Student: What is the target?

Tutor: A bacterial protein containing a fumarylacetoacetase-like C-terminal domain. The site combines short helices and loops, with hydrophobic patches among charged side chains.

Student: Here is the target sequence: MDKIVCVGKNYIDHAKELGDAIPENPVLFIKPKSILRAAIDHEELSLVIPQVSSSLHYEAEIVLRLDKGGYQLDLKEAEKAIGAVSIGLDMTLRDLQAKQKKNGHPWTTSKVFPDSAVVGPWLRVSEFSNYLDEKFTFSLDDKIKQEGFGKNMIMNPIECVSYISKFFPLVAGDLIFTGTPAGVGPVVAGQKGVLSFGAIRYSVLWGI

And the starting 69-residue minibinder: MSELLAEAWRLLYQAVYARAEGDDEAERRTLERLEEVLERYRRRYGADDPDYVLMKAKAERHMAELEAR

Predicted complex (target, then binder):
């Protein structure tokens, strides 16, 4: 595994929620593997809250794991590259990101910090072939905050992999975060999140 | 990535956002520009190019949905 590639603004209801300027292109950014937390079945992960003056927000996303990589993959090759899916969190320092968006600056420090990418246990695509029709959810302290369906993506998973691979190479084990629907919001210390997507269920607990 | 394909994705995104704003005129103009870019793409890369087939289907679906409104 080399990297995490994230596709921003891939759900229309989320883009409307933030009131952002219309992007000229699909938004891509990278998180390094060094900040990834991975849950196993039924695990509760303890997550760090960064020591910064910015609101920490959750973003629940369908996550792809690649069985193989490539450069300039066509749609058939991209489909074969996707091995497994899960649900994850693209953690974001929202106030900092808003300043970076306003100034046309890279989002690196608003997206890359300890525990800023979370992923759950994996289901093989062959065992979860209808995953785009399946609802995924994130709840915070037993209240549902996000609900989404992968079929509502502007750029679907196969298209995401093909598109990304036309800019730079992908390698086996790379993760693709495919965007978040509406319902993003803040987290404070002591709160518990629960992620559900088909047979996948795990929890996160933000530290004090 | 082909400049024409990158432009096609950019125009598709713009059309989707115009729809979300309720701006039917902007959506229509953007989809018409997308069709022009796709015709240039087809002439260069062929009608059987997988990216052309995909983007053409998306453009046609969005235009049909717009016209049904």
């Amino acid at each position: 595994m080399d990297k995490i590639v994230c596709v921003g603004k891939n759900y229309i209801d989320h883009a409307k929620e933030l009131g952002d300027a219309i992007p000229e292109n699909p938004v891509l950014f990278i998180k390094p593997k060094s900040i990834l937390r991975a849950a196993i079945d039924h695990e509760e992960l303890s997550l760090v809250i960064p020591q910064v003056s910015s609101s920490l927000h959750y973003e629940a996303e369908i996550v792809l794991r690649l069985d193989k990589g490539g450069y300039q993959l066509d749609l058939k090759e991209a489909e074969k590259a996707i091995g497994a899916v899960s649900i994850g969190l693209d953690m974001t320092l929202r106030d900092l990101q808003a300043k970076q968006k306003k100034n046309g600056h890279p989002w690196t420090t608003s997206k890359v910090f300890p525990d800023s990418a979370v992923v759950g246990p994996w289901l093989r695509v062959s065992e979860f072939s209808n995953y785009l029709d399946e609802k995924f959810t994130f709840s915070l302290d037993d209240k549902i905050k996000q609900e989404g369906f992968g079929k509502n993506m502007i750029m679907n998973p196969i298209e995401c992999v093909s598109y990304i691979s036309k800019f730079f190479p992908l390698v086996a084990g790379d993760l693709i975060f495919t965007g978040t629907p509406a319902g993003v919001g803040p987290v404070v210390a002591g709160q518990k999140g629960v992620l559900s997507f088909g047979a996948i269920r795990y929890s996160v607990l933000w530290g004090i | 990535m082909s400049e024409l394909l990158a432009e096609a994705w950019r125009l598709l995104y713009q059309a989707v956002y115009a729809r979300a704003e309720g701006d039917d005129e902007a959506e229509r103009r953007t989809l018409e520009r997308l069709e022009e870019v796709l015709e240039r793409y087809r002439r260069r890369y062929g009608a059987d190019d997988p990216d052309y087939v995909l983007m053409k289907a998306k453009a046609e679906r969005h235009m049909a949905e717009l016209e049904a409104r």

How do they meet?

Tutor: Mainly through the binder's first and third helices. Every structure and binding outcome here is a computational prediction, not a measurement. Each trial alters the template, meaning the best design so far.

Student: How would you describe the impact of Y17H+D51S on binding?

Tutor: Strongly negative, most likely. Binder Y17 in helix 1 lies against target I12, A15, I22 and P23, while D51 in helix 3 forms a salt bridge with target K166. The variant has no reliable placement, and either loss could be responsible.

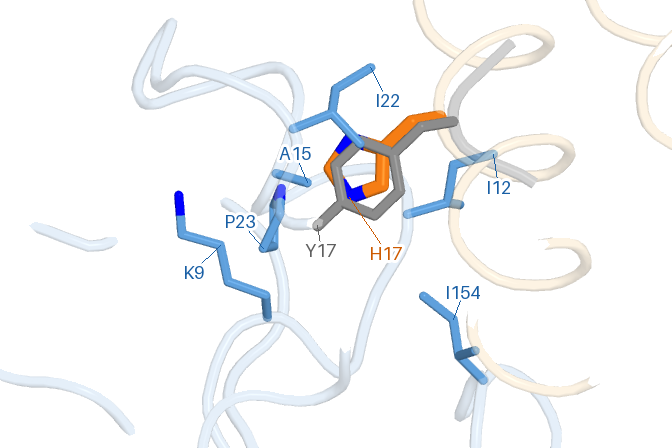
Y17H near target I12, A15, I22 and P23, with old side chains gray, new ones orange and target residues blue. Here and below, any dashes link polar atoms that lie close in one sampled model; the text follows the consensus of the predictions, so the two can differ.

Student: How's binding affected by Y13D+Q14E?

Tutor: Very negatively, the prediction says, with no convincing bound arrangement. In helix 1, Y13 covers target P26 and I154 and hydrogen-bonds to target N10; Q14 is marginal. Removing the ring and adding acids near target E24 could both hurt.

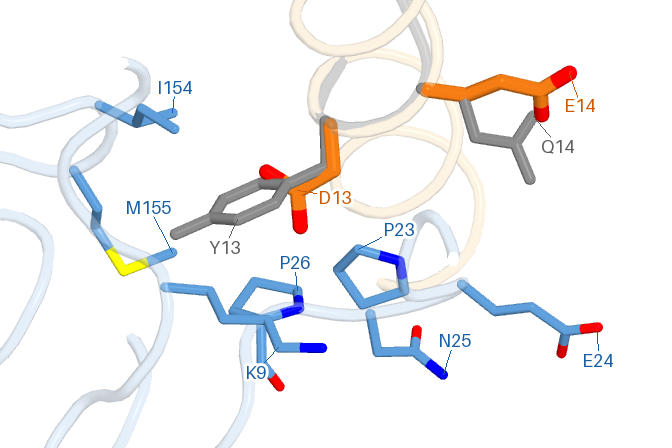
Y13D+Q14E laid onto the template's pose, near target P23, E24, P26 and I154.

Student: Claim: the V16L+A20W variant is a better binder than the template. Agree or disagree?

Tutor: Disagree; it is predicted to bind worse. Binder L16 keeps valine's contact with target I154 but loses I12. W20 still touches target I12 and K16, without alanine's backbone hydrogen bond to K16. This end of helix 1 may have little room for bulk.

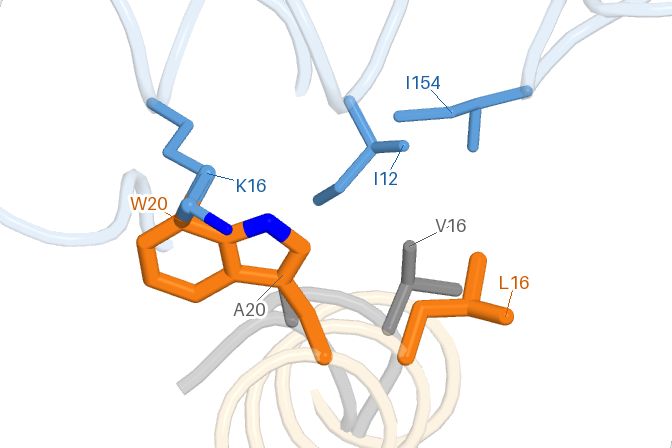
V16L+A20W beside target I12, K16 and I154.

Student: What is the impact of Y13F+Y17F+D51E?

Tutor: Negative, most likely. F13 gains target M155 but lacks the hydroxyl for bonding to N10. F17 trades target I12 and I22 for K9, and E51 keeps the bridge to target K166 while reaching L75. Their separate effects are unclear.

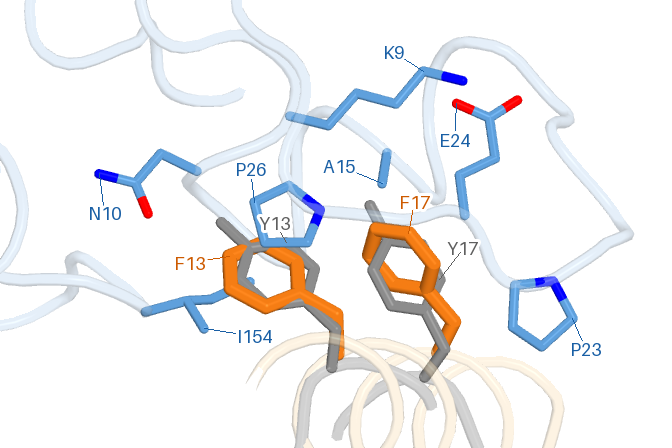
Y13F+Y17F near target K9, N10, A15, P23, P26 and I154.

Student: How's binding affected by E25A?

Tutor: It isn't, really, in the prediction. Neither side chain at this helix 2 position makes lasting target contact, and the template stays.

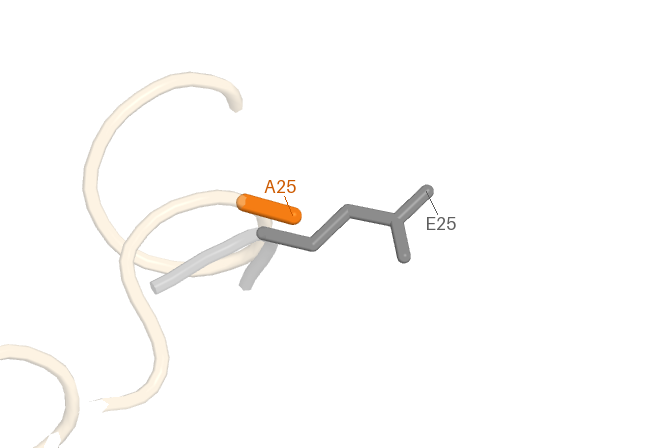
E25A, with no target residue close enough to draw.

Student: Claim: L12I+Y17F binds better than the template. Agree or disagree?

Tutor: Agree, it is predicted to bind better and becomes the template. Binder position 12 makes no lasting contact either way. F17 keeps target A15, I22 and P23 and exchanges I12 for I154, while binder Y13 gains target P23 and N25. Phenylalanine may suit this hydrophobic patch, though L12I could contribute indirectly.

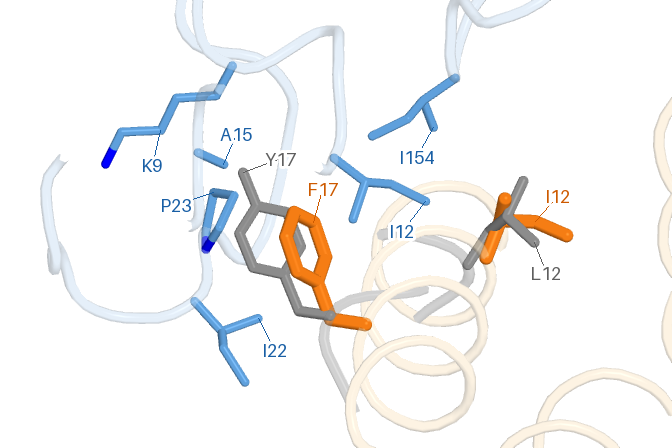
L12I+Y17F near target I12, A15, I22, P23 and I154.

Student: How would you describe the impact of P50R?

Tutor: Negative, most likely. In helix 3, proline rests against target D74, and arginine adds a salt bridge to it. Binder Y13 loses its hydrogen bond to target N10, but the contacts don't clearly explain the decline.

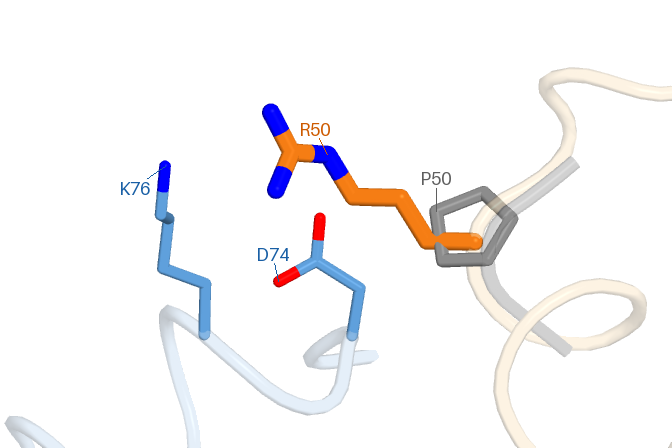
P50R beside target D74 and K76.

Student: How's binding affected by W9L+L54R?

Tutor: Negatively, by prediction. W9 in helix 1 spans target M155, E159 and Y163; leucine reaches only E159. R54 in helix 3 abandons target L75 and E159 for a salt bridge with E79, and the binder shifts. The bridge apparently cannot repay the lost packing.

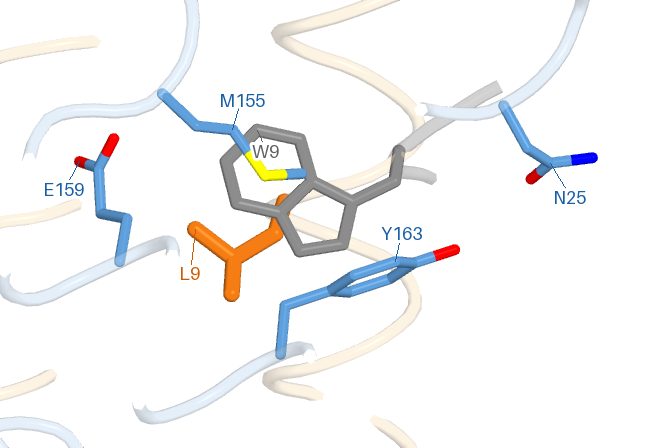
W9L near target N25, M155, E159 and Y163.

Student: Claim: L5R+A6D is a better binder than the template. Agree or disagree?

Tutor: Disagree; it is predicted to bind far worse, without a dependable pose. Early in helix 1, L5 leans on target K166 and A6 has no regular partner. Arginine might repel that lysine, and aspartate might weaken the helix.

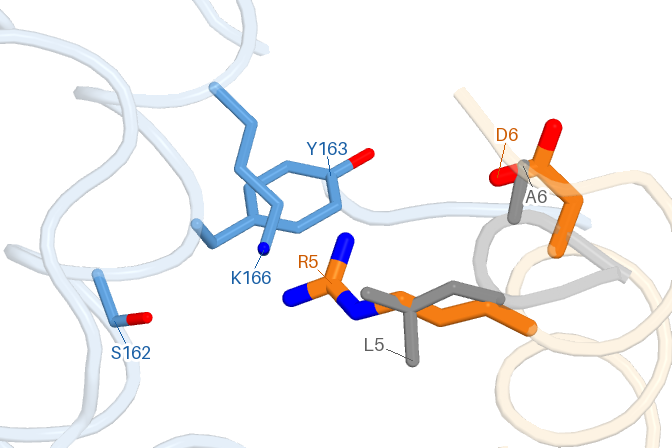
L5R+A6D near target S162, Y163 and K166.

Student: What impact does F17H have?

Tutor: Negative, most likely. Histidine keeps target I22 and gains I12 but loses A15, P23 and I154. Binder Y13 also loses a hydrogen bond to target K9's backbone. This lone replacement suggests the patch prefers a larger, less polar ring.

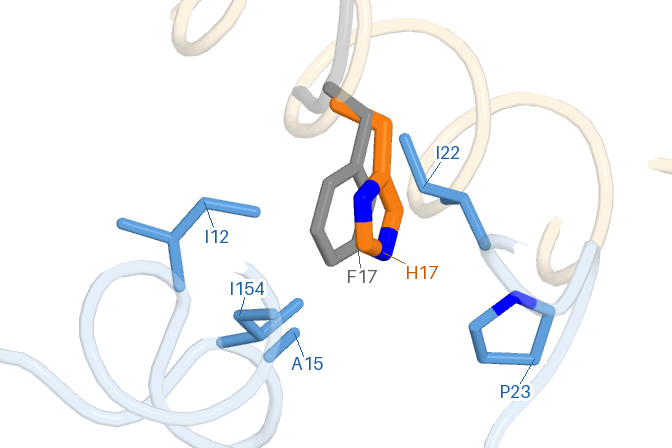
F17H among target I12, A15, I22, P23 and I154.

Student: How's binding affected by L54F?

Tutor: Positively, the prediction says, so it joins the template. Leucine touches target L75 and E159, phenylalanine just L75, but neighbouring binder D51 gains target D74 and a hydrogen bond to L75's backbone. The ring may seat helix 3 more snugly.

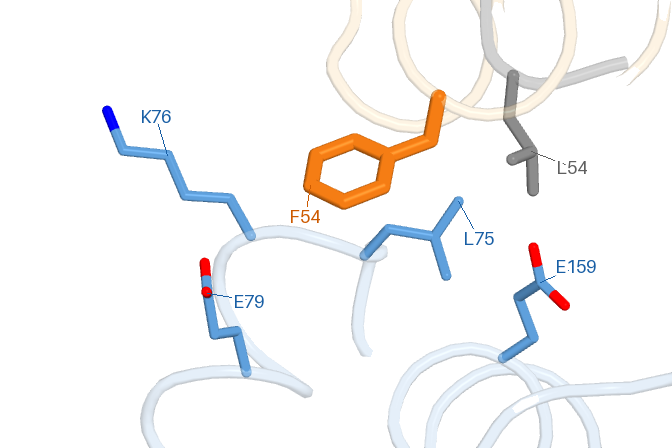
L54F near target L75, K76, E79 and E159.

Student: Claim: M1V+W9A+R10E binds better than the template. Agree or disagree?

Tutor: Disagree; predicted binding is far worse. V1 loses the terminal methionine's contacts with target Y163, K166 and F167, and A9 only grazes the surface W9 covered. E10, replacing a marginal arginine, hydrogen-bonds to target Y163, but binder D51 loses its salt bridge. Lost hydrophobic packing plausibly dominates.

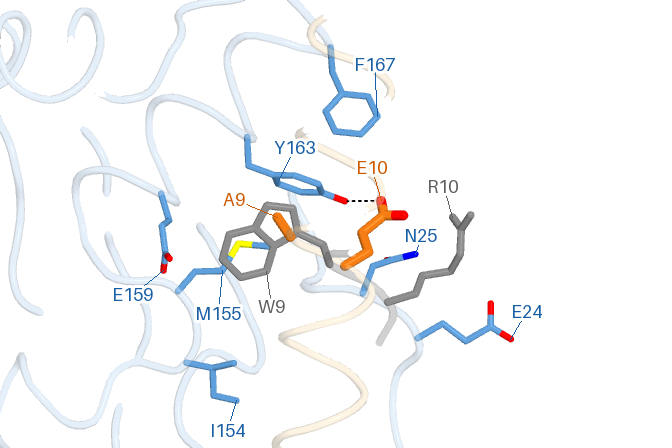
W9A+R10E near target E24, N25, M155, E159 and Y163.

Student: How would you describe the impact of K58V?

Tutor: Positive, most likely, and it is carried forward. In helix 3, valine gives up lysine's salt bridge to target E159 and hydrogen bond to I154's backbone, yet still touches E159. The binder shifts: M1 lets go, while W9 gains target P26, F17 gains K16 and F54 gains E159. A shorter side chain may let the rings settle better.

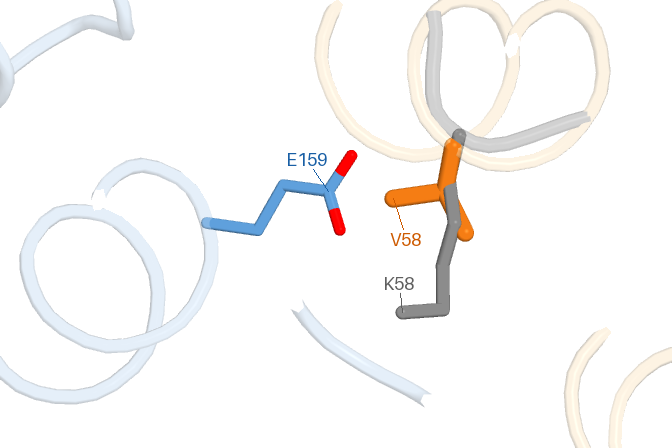
K58V beside target E159, with the old binder laid onto the new pose.

Student: How's binding affected by F54K?

Tutor: Very negatively, by prediction. F54 now nestles among target L75, E159, S162 and Y163. With lysine, the binder sits differently and this position merely brushes target A21. The ring looks like an anchor that a flexible charge cannot replace.

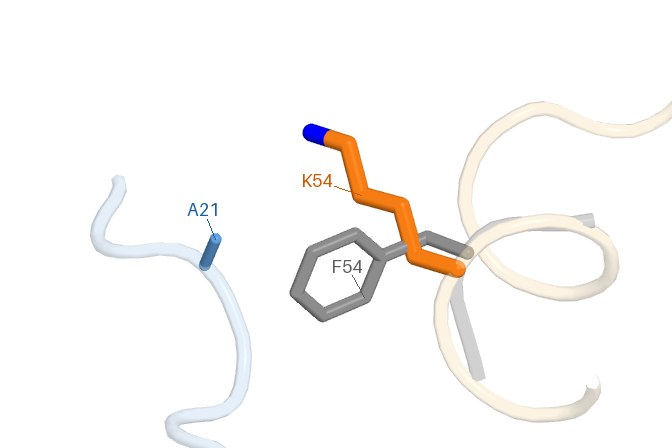
F54K near target A21, with the old binder laid onto the new pose.

Student: Claim: R61N+E65P is a better binder than the template. Agree or disagree?

Tutor: Disagree; it is expected to bind far worse. R61 bridges to target E159, touches N156 and hydrogen-bonds to I154's backbone; the shorter asparagine hardly reaches them. E65 only skims target K151, but proline could distort helix 3, so both replacements are suspect.

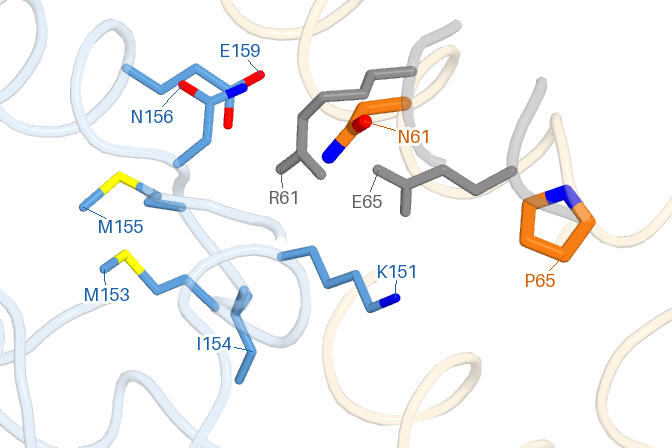
R61N+E65P near target K151, I154, N156 and E159.

Student: What is the impact of W9L+F54R+H62R?

Tutor: Strongly negative, most likely. L9 keeps target Y163 and gains E159 but loses N25, P26 and M155. R54 makes only glancing contacts, and R62 in helix 3 loses histidine's packing and backbone hydrogen bond at target I154. The binder shifts, plausibly because several supports vanish together.

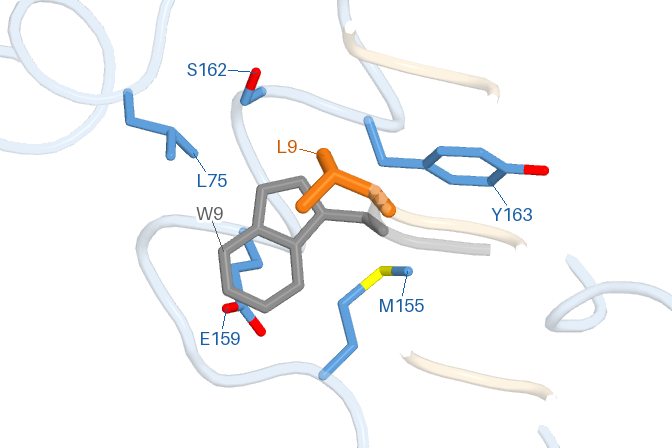
W9L near target M155, E159 and Y163, with the old binder laid onto the new pose.

Student: How's binding affected by A6Q+V16A+A20D?

Tutor: Positively, the prediction says, and all three enter the template. Where the alanines hardly touch, Q6 hydrogen-bonds to target N25 and E24's backbone, and D20 meets target I12 and forms a salt bridge with K16. Binder A16 retains valine's contacts with target I12 and I154. The new polar partnerships may help, though no replacement is isolated.

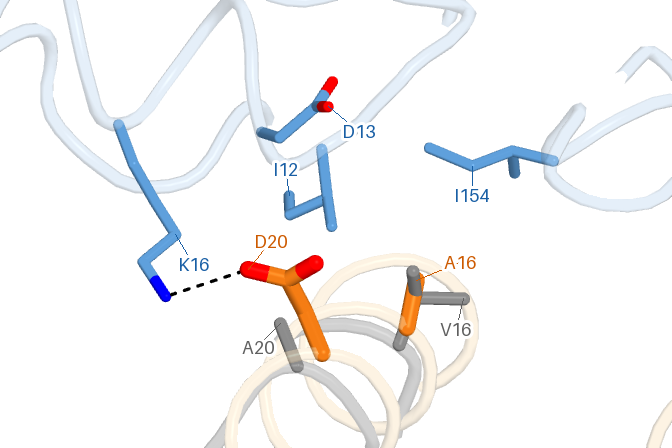
V16A+A20D near target I12, D13, K16 and I154.

Student: Claim: F17Y+R19H+D51L binds better than the template. Agree or disagree?

Tutor: Disagree; it is predicted to bind worse. Y17 keeps target I12 and K16 but loses I22. H19 drops arginine's faint contacts with target K151 and N152, and L51 cannot form the bridge to target K166. That lost charge pair is one plausible cause.

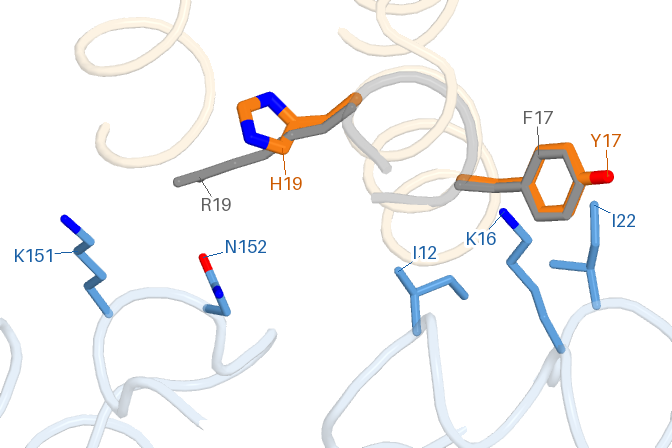
F17Y+R19H near target I12, K16, I22, K151 and N152.

Student: Which design is best overall?

Tutor: The one carrying A6Q+L12I+V16A+Y17F+A20D+L54F+K58V, predicted to bind far better than the start, with a confidently modelled interface: MSELLQEAWRLIYQAAFARDEGDDEAERRTLERLEEVLERYRRRYGADDPDYVFMKAVAERHMAELEAR

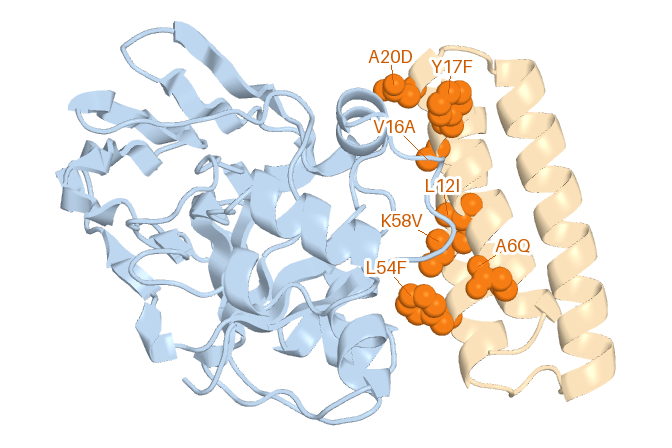
The final complex, target pale blue and binder pale orange, with side chains that differ from the start as orange spheres.

Student: So what does this target want from a binder?

Tutor: The predictions favor an aromatic core: binder W9 over target P26, M155 and Y163; Y13 along target P23 to P26 and I154; F17 against target I12, K16 and I22; and F54 among target L75, E159, S162 and Y163. Small side chains suit binder positions 16 and 58.

Around that core, they favor matched polar groups: binder Q6 and R10 at target E24, D20 and E21 at target K16, D51 at target K166, R61 at target E159, and H62 at target I154's backbone. Support for these comes from grouped replacements or modelled contacts alone.

The predictions discourage histidine at binder position 17 and positive charge at 54 and, less certainly, shrinking W9, acid at 13, bulk at 16 and 20, and proline within helix 3. Salt bridges need judging in context: predicted binding worsens when P50R adds one and improves when K58V removes one.